A protein surface that mixes greasy side chains with acidic ones sets an awkward problem for a binder, which has to cover the hydrocarbon without burying a charge or leaving a polar group unpaired. The site here, made of helix, strand and loop, was such a surface. It belonged to an arsenic metallochaperone ArsD family protein from Listeria, possibly just one domain of it, and the binder was a nanobody of 112 residues. Nothing was measured at the bench: the structures were predicted, and each outcome reflects a model's rating of the interface.

The target sequence was: MINIIYYYCSENESKINLEIWKSLIDAQNEHPEIYEMYYGTAYSIELKEVSDIEQIDLPDSVKDLLAEKGSNILPILMVNSKIQYYGSFSIKKAIEETLDFTIDLQIEDDRE

The starting nanobody was: EVQLVESGGGLVQAGGSLRLSCVASGILNPDAFMAWYRQPPGNERDWVATIRPVIALYADSVKGRFTVSRDNAKNTLYLQMNSLEPEDTATYYCWDSDLRIWGQGTLVTVSS

Modelled complex:
């Protein structure tokens, strides 16, 4: 199982990015028996809103990074307890590198 | 009662391309996921690709070669298969998660 934790500031996070994360969470959880049989890769995803750098539930590595560089480093993607990406990165690329399968983003906006 | 009917299968040489279609006889829920599965001869049914409103997911074995897409106005799911290999030989099935129904399948045979 691959454990993913996404730390973000809700004021700065795009609505599309949160919908991507929610879709990945829903895909694993909506049909767990079909998922385990048919999807292949097991993962868990947690979304954690960071409102205060002094939150006691932050890992020490995240606290150190925030103390060093400030809140401008959000979002942070942790994979198996290690910081893999922070600040500016592609969610598609990060997930494809982490979870050995391909994700295509479906752009909802084609309302012509 | 809504039915799913796959088509577009056939015999193709390795390196070739095919486009599969899955047409519904009625209106499908655009917010529900749909998926392609395949069953190689004498084997279990394997997941290939899933399409959801915001993302599409692909099995590692088809990464970069297959593309799933959906036309909600036509109640049709597509699978574009490129760079086909003999191991892609299977009966391909369409799944709709809202109705929890399978299509009857379309056979793809890839010769070397």
């Amino acid at each position: 199982m691959i454990n993913i934790i996404y730390y973000y500031c809700s004021e700065n996070e795009s609505k599309i990015n949160l919908e991507i994360w929610k879709s990945l969470i829903d895909a694993q959880n909506e049909h767990p028996e079909i998922y385990e049989m048919y999807y292949g890769t097991a993962y868990s995803i947690e979304l954690k809103e960071v409102s205060d750098i002094e939150q006691i539930d932050l890992p020490d590595s995240v606290k150190d990074l925030l103390a060093e560089k400030g809140s401008n480093i959000l979002p942070i993607l942790m994979v198996n307890s290690k910081i893999q990406y922070y600040g500016s990165f592609s969610i598609k690329k990060a997930i494809e590198e982490t979870l050995d399968f391909t994700i295509d983003l479906q752009i909802e906006d084609d309302r012509e | 009662e809504v039915q799913l009917v796959e088509s577009g299968g056939g015999l193709v040489q390795a390196g070739g391309s095919l486009r599969l279609s899955c047409v519904a006889s009625g209106i499908l829920n655009p917010d529900a996921f749909m998926a392609w599965y395949r069953q190689p001869p004498g084997n279990e049914r394997d997941w290939v690709a899933t399409i959801r409103p915001v993302i599409a997911l692909y099995a590692d074995s088809v990464k970069g070669r297959f593309t799933v897409s959906r036309d909600n106005a036509k109640n049709t799911l597509y699978l574009q298969m490129n760079s086909l290999e003999p191991e892609d030989t299977a009966t391909y099935y369409c799944w709709d998660s809202d109705l929890r129904i399978w299509g009857q399948g379309t056979l793809v045979t890839v010769s070397s």

Numbering runs sequentially along each chain, without any antibody scheme. Each trial was built on the best design up to that point, which I call the template. The model could not place the starting nanobody reliably on the target.

The first trial paired T50R in CDR2 with W95F in CDR3, at positions with no dependable contacts. The pair scored below the template and the placement stayed uncertain, so neither the added charge nor the smaller ring could be singled out.

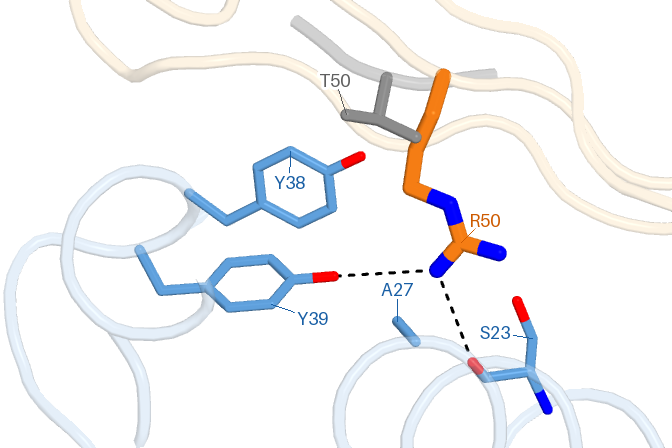
T50R near the target's Ser23, Ala27, Tyr38 and Tyr39, with the old side chain in gray, the new one in orange and target residues in blue. The close-ups each come from a single predicted structure, whose polar contacts are dashed; some don't hold up in repeat predictions, and the text doesn't count them.

Next came I55E, which put a carboxylate in place of a branched hydrocarbon in CDR2, where Ile55 had no established partner. This was a poorer predicted binder, still without a settled position. Perhaps the site tolerated charge badly.

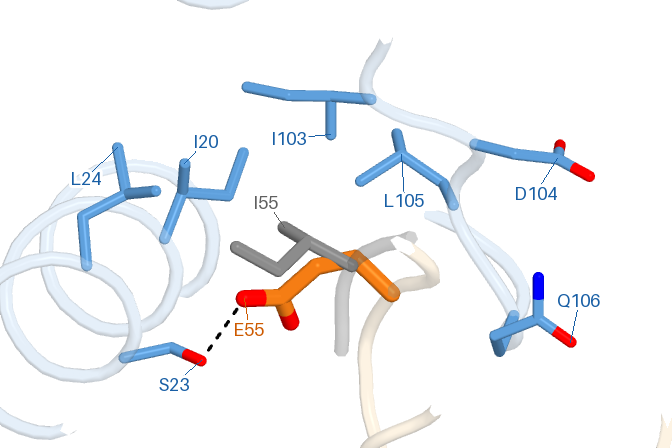
I55E with the target's Ile20, Ser23, Leu24 and Ile103.

I55K gave the same unplaced isoleucine the opposite charge. It also ranked worse, with no trustworthy contacts. Since both signs lost ground, simple electrostatic repulsion seemed a less likely cause than the loss of a compact nonpolar side chain.

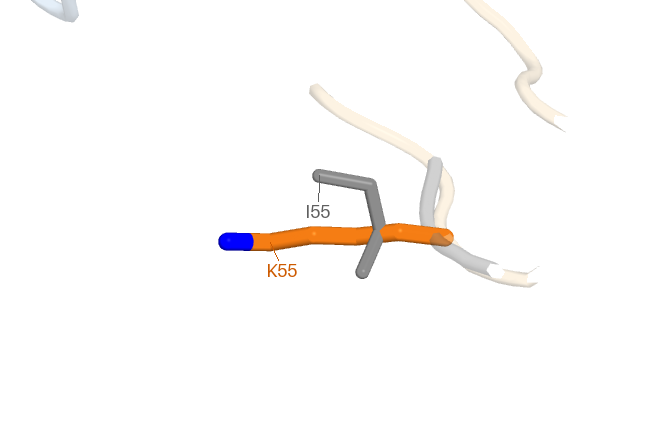
I55K, with the old binder laid onto the new pose and no target residue close enough to be drawn.

The following trial combined I55N with L57W, exchanging CDR2 aliphatics of unknown contacts for an amide and an indole. The design was less likely to bind, by the model. Its docking remained doubtful, and the effects of the substitutions could not be separated.

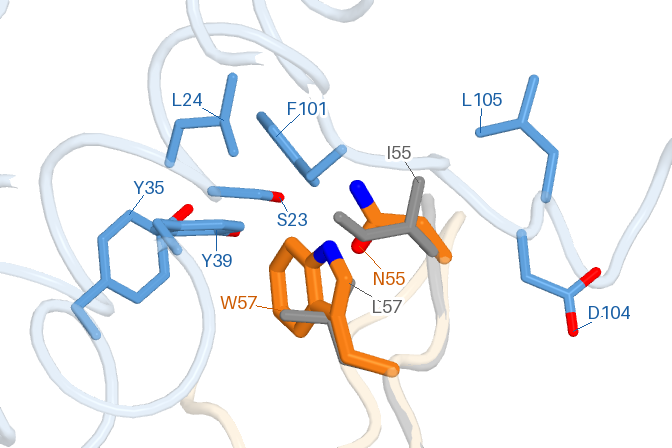
I55N and L57W, with the old binder laid onto the new pose, near the target's Ser23, Leu24, Tyr35, Tyr39 and Phe101.

P53Y replaced a CDR2 proline, likewise without a known partner, with an aromatic residue. It scored below the template and yielded no reliable complex. Proline restrains a loop, so its removal may have loosened CDR2, though there were no contacts to confirm this.

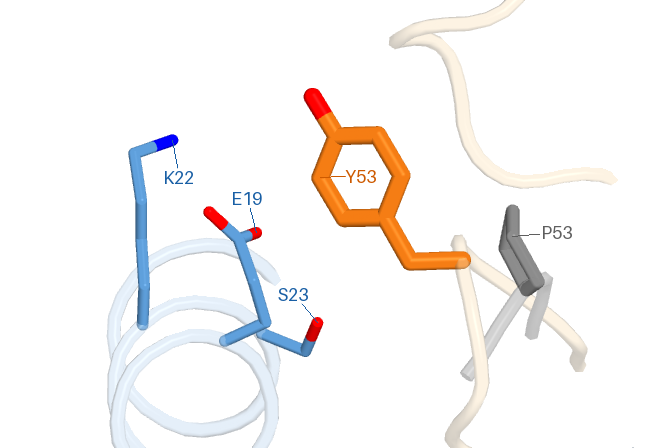
P53Y beside the target's Glu19, Lys22 and Ser23.

L57G removed the side chain of Leu57, whose surroundings were still undefined. The result was expected to be a weaker binder, and the model again could not settle it. Lost hydrophobic surface or a floppier backbone could each have been responsible.

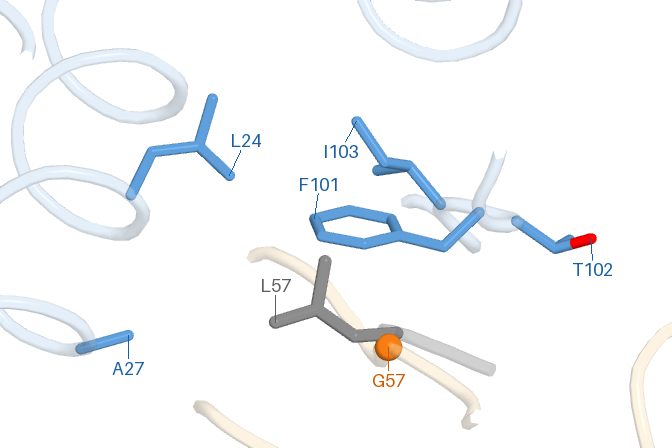
L57G near the target's Leu24, Ala27, Phe101 and Ile103.

With I55L, the unplaced Ile55 became its isomer. The design ranked about level with the template and was not kept. It did, however, give a credible complex, with Leu55 resting against the target's Ile20, Ser23 and Ile103. That largely nonpolar setting suggested why leucine was tolerated where charges were not.

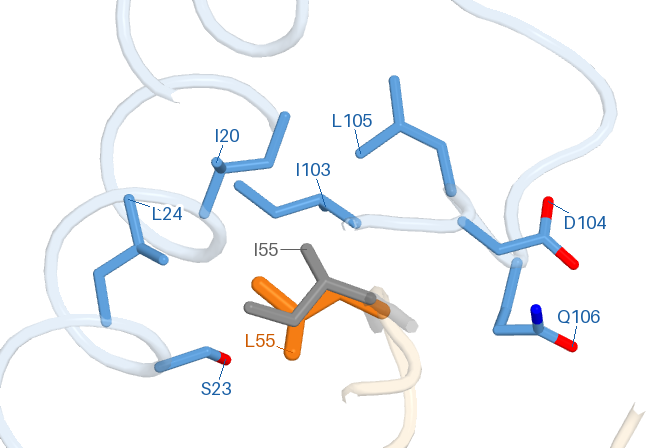
I55L among the target's Ile20, Ser23, Leu24 and Ile103.

Y58Q exchanged a CDR2 tyrosine, which had no assignable contacts, for a slimmer amide. This was a better predicted binder and became the template. The backbone of Gln58 hydrogen-bonded to that of the target's Thr102, and the residue also made a hydrogen bond to the target's Asp104. Since tyrosine has the same backbone groups, I inferred that a narrower, more flexible side chain let CDR2 lie along the target's strand.

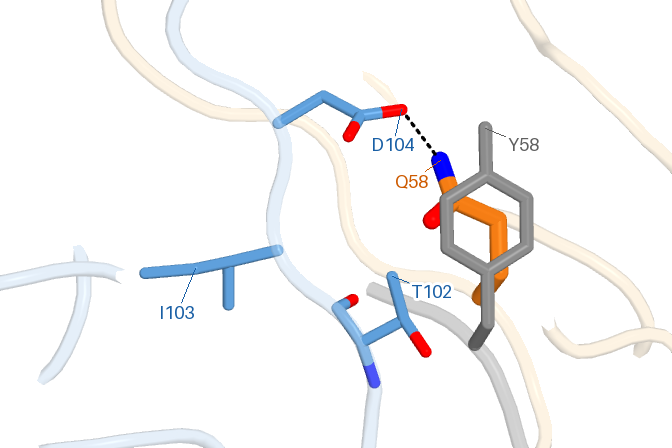
Y58Q alongside the target's Thr102, Ile103 and Asp104.

The next trial made F33L and I55Y together. In the new template, Phe33 of CDR1 lay against the target's Glu30 and His31, while Ile55 touched its Ile20, Ser23 and Leu24. The combination ranked worse, and the model lost its confidence in the placement. Leucine may have covered too little, or tyrosine may have crowded the helix; the trial could not distinguish these.

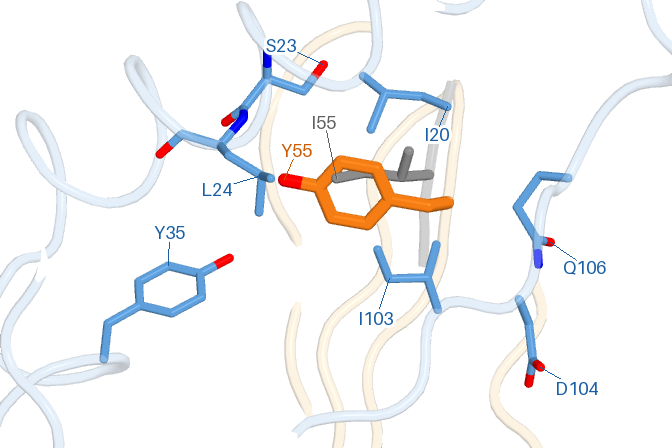
I55Y with the target's Ile20, Ser23, Leu24, Tyr35 and Ile103.

I55K was then tried on this template, where the isoleucine nestled against the target's Ile20, Ser23 and Leu24. It scored far below the template, and no dependable arrangement survived. Burying an ammonium group among hydrocarbon side chains is costly, which probably accounted for the drop.

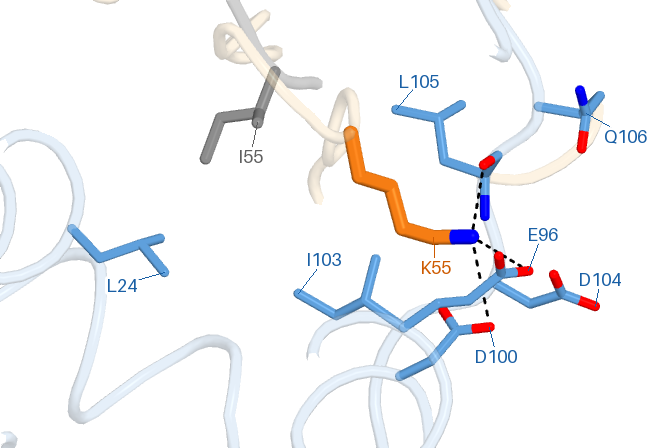
I55K with the target's Leu24, Asp100, Ile103 and Asp104.

A56K lengthened a CDR2 alanine that paired its backbone with the target's Asp104 and touched its Gln106. The variant was less likely to bind, by the model, and its position became uncertain. A nearby aspartate might have seemed a natural partner for lysine, but the long side chain may have disturbed the close approach that backbone pairing needs.

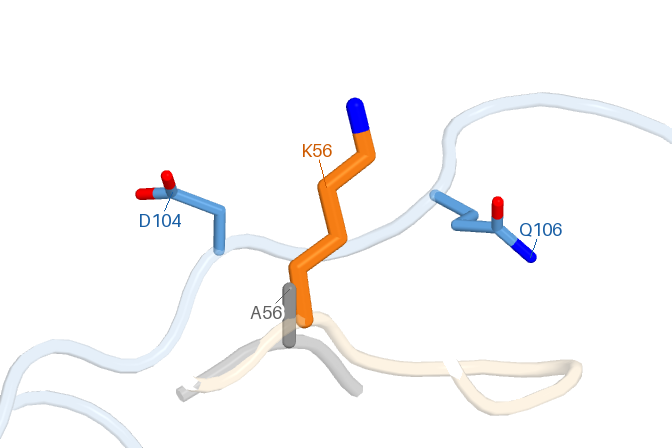
A56K next to the target's Asp104 and Gln106.

I51T shortened a CDR2 side chain that leaned on the target's Gln106, and gave it a hydroxyl. This was a poorer predicted binder with no secure docking. Threonine was possibly too short to keep that contact.

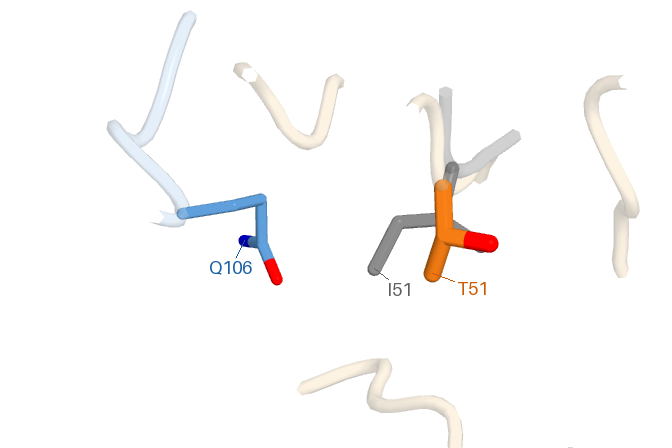
I51T and the target's Gln106.

I55S put a small polar residue where isoleucine met the target's Ile20, Ser23 and Leu24. The design was expected to be a much weaker binder, and could no longer be placed with any assurance. Serine carries no charge, so the hydrophobic bulk itself appeared to matter, consistent with leucine being the only replacement here that held level.

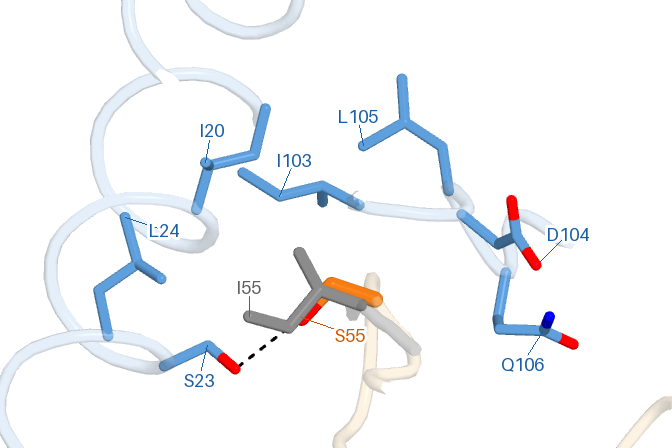
I55S facing the target's Ile20, Ser23, Leu24 and Ile103.

I51H and Q58M came together in the following trial. Ile51 had rested on the target's Gln106, and Gln58 had hydrogen-bonded to its Thr102 backbone and Asp104. The pair scored above the template and was carried forward. His51 stayed against Gln106 and added a hydrogen bond to it, while Met58 kept the backbone pairing with Thr102 but gave up the bond to Asp104. The binder's Leu57 also lost touch with the target's Ile103. Histidine may have offered the reach that threonine lacked, and methionine is unbranched and flexible like glutamine, but neither could be credited alone. The hydrogen bond to Asp104 was evidently dispensable in this combination.

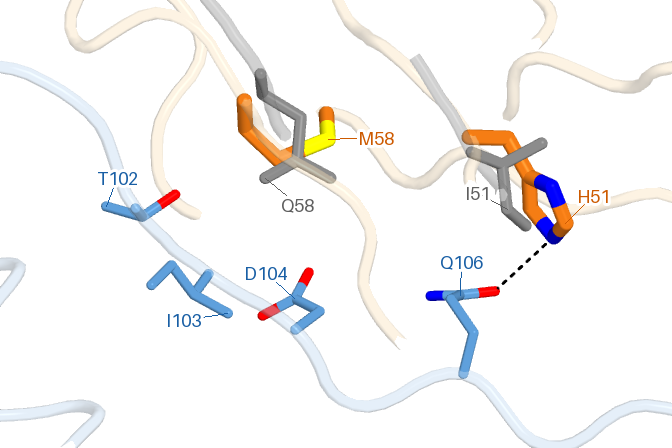
I51H and Q58M along the target's Thr102, Ile103, Asp104 and Gln106.

R52N shortened a well-connected CDR2 residue. Arg52 had hydrogen-bonded to the backbone of the target's Ser23, lain across its Asp26 and Ala27, and formed a salt bridge with its Glu30. The variant was a far better predicted binder and took over as the template. Asn52 hydrogen-bonded to Ser23, and the binder's Phe33 gained contact with the target's Ser23, Asp26 and Ala27. The arginine had probably been occupying space that the ring could use better. An exposed salt bridge often contributes little, because water competes for both charges.

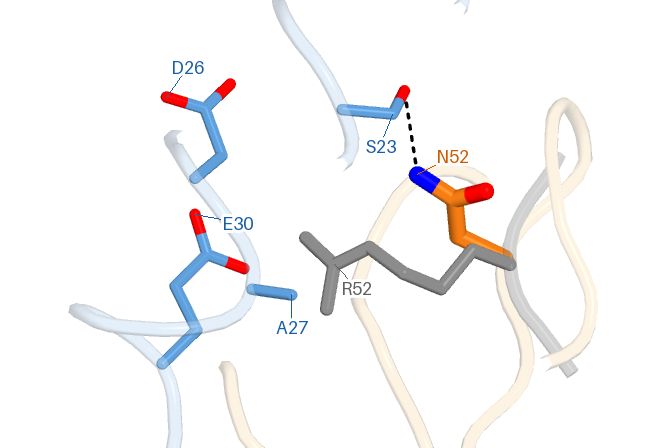
R52N beside the target's Ser23, Asp26, Ala27 and Glu30.

R100G stripped the side chain from a CDR3 arginine that hydrogen-bonded to the backbone of the target's His31. It ranked worse and was set aside. Gly100 made no lasting contact, the binder's Tyr37 parted from the target's Pro32 and Tyr35, and the binder's Trp95 also came away from Pro32. This arginine seemed to tether the target's loop against the nanobody's aromatic residues, although glycine's flexibility may have contributed to the loss.

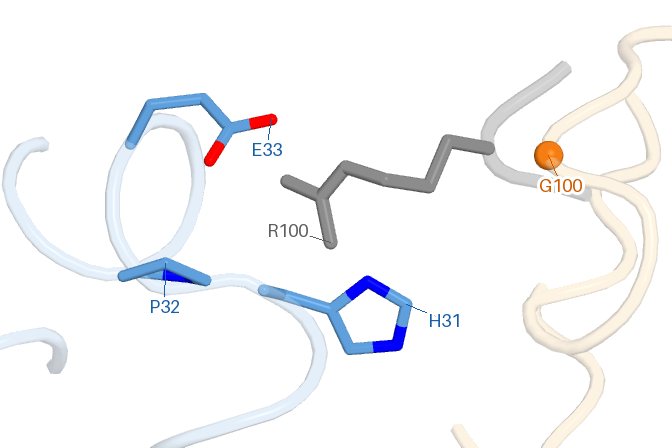
R100G near the target's His31, Pro32 and Glu33.

The best design overall carried I51H, R52N and Y58M, the last reached by way of glutamine. It ranked far better than the starting nanobody, and its interface was modelled with confidence.

Its sequence was: EVQLVESGGGLVQAGGSLRLSCVASGILNPDAFMAWYRQPPGNERDWVATHNPVIALMADSVKGRFTVSRDNAKNTLYLQMNSLEPEDTATYYCWDSDLRIWGQGTLVTVSS

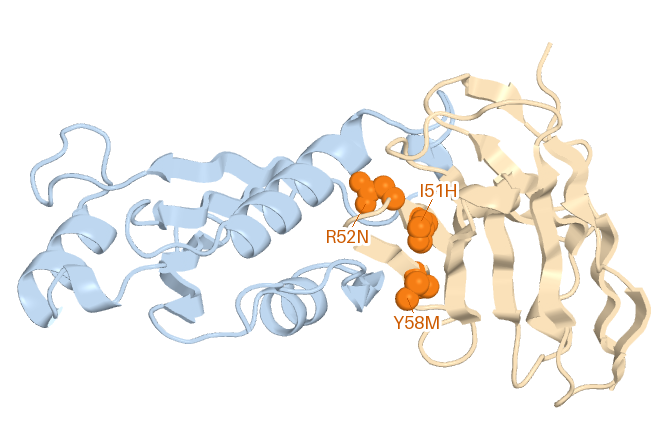
The whole final complex, with the target in pale blue, the binder in pale orange and the side chains that differ from the start as orange spheres.

Taken together, the predictions favored a CDR2 laid along the target's strand, with the backbones of binder residues 54, 56 and 58 bonded to the target's Gln106, Asp104 and Thr102. That arrangement did best with a small residue at 56, a slender one at 58 and, alongside Met58, a histidine at 51 reaching Gln106. On the nonpolar patch, the model preferred a medium aliphatic side chain at binder position 55, against the target's Leu24 and Ile103, with the binder's Leu57 meeting Phe101 and Ile103. At the helix it favored a short polar residue at 52, leaving room for the binder's Phe33.

Farther out, the predictions favored keeping the binder's Arg100, with its Tyr37 and Trp95 against the target's Pro32. The binder's Trp47 also touched the target's Tyr39 and Phe101, though it was never varied. The changes to avoid, by the model, were charged or small polar residues at binder position 55, lysine at 56, threonine at 51, tyrosine at 53, and glycine at 57 or 100. For all the acidic groups on this target, close fit and hydrogen bonding were favored over added positive charge.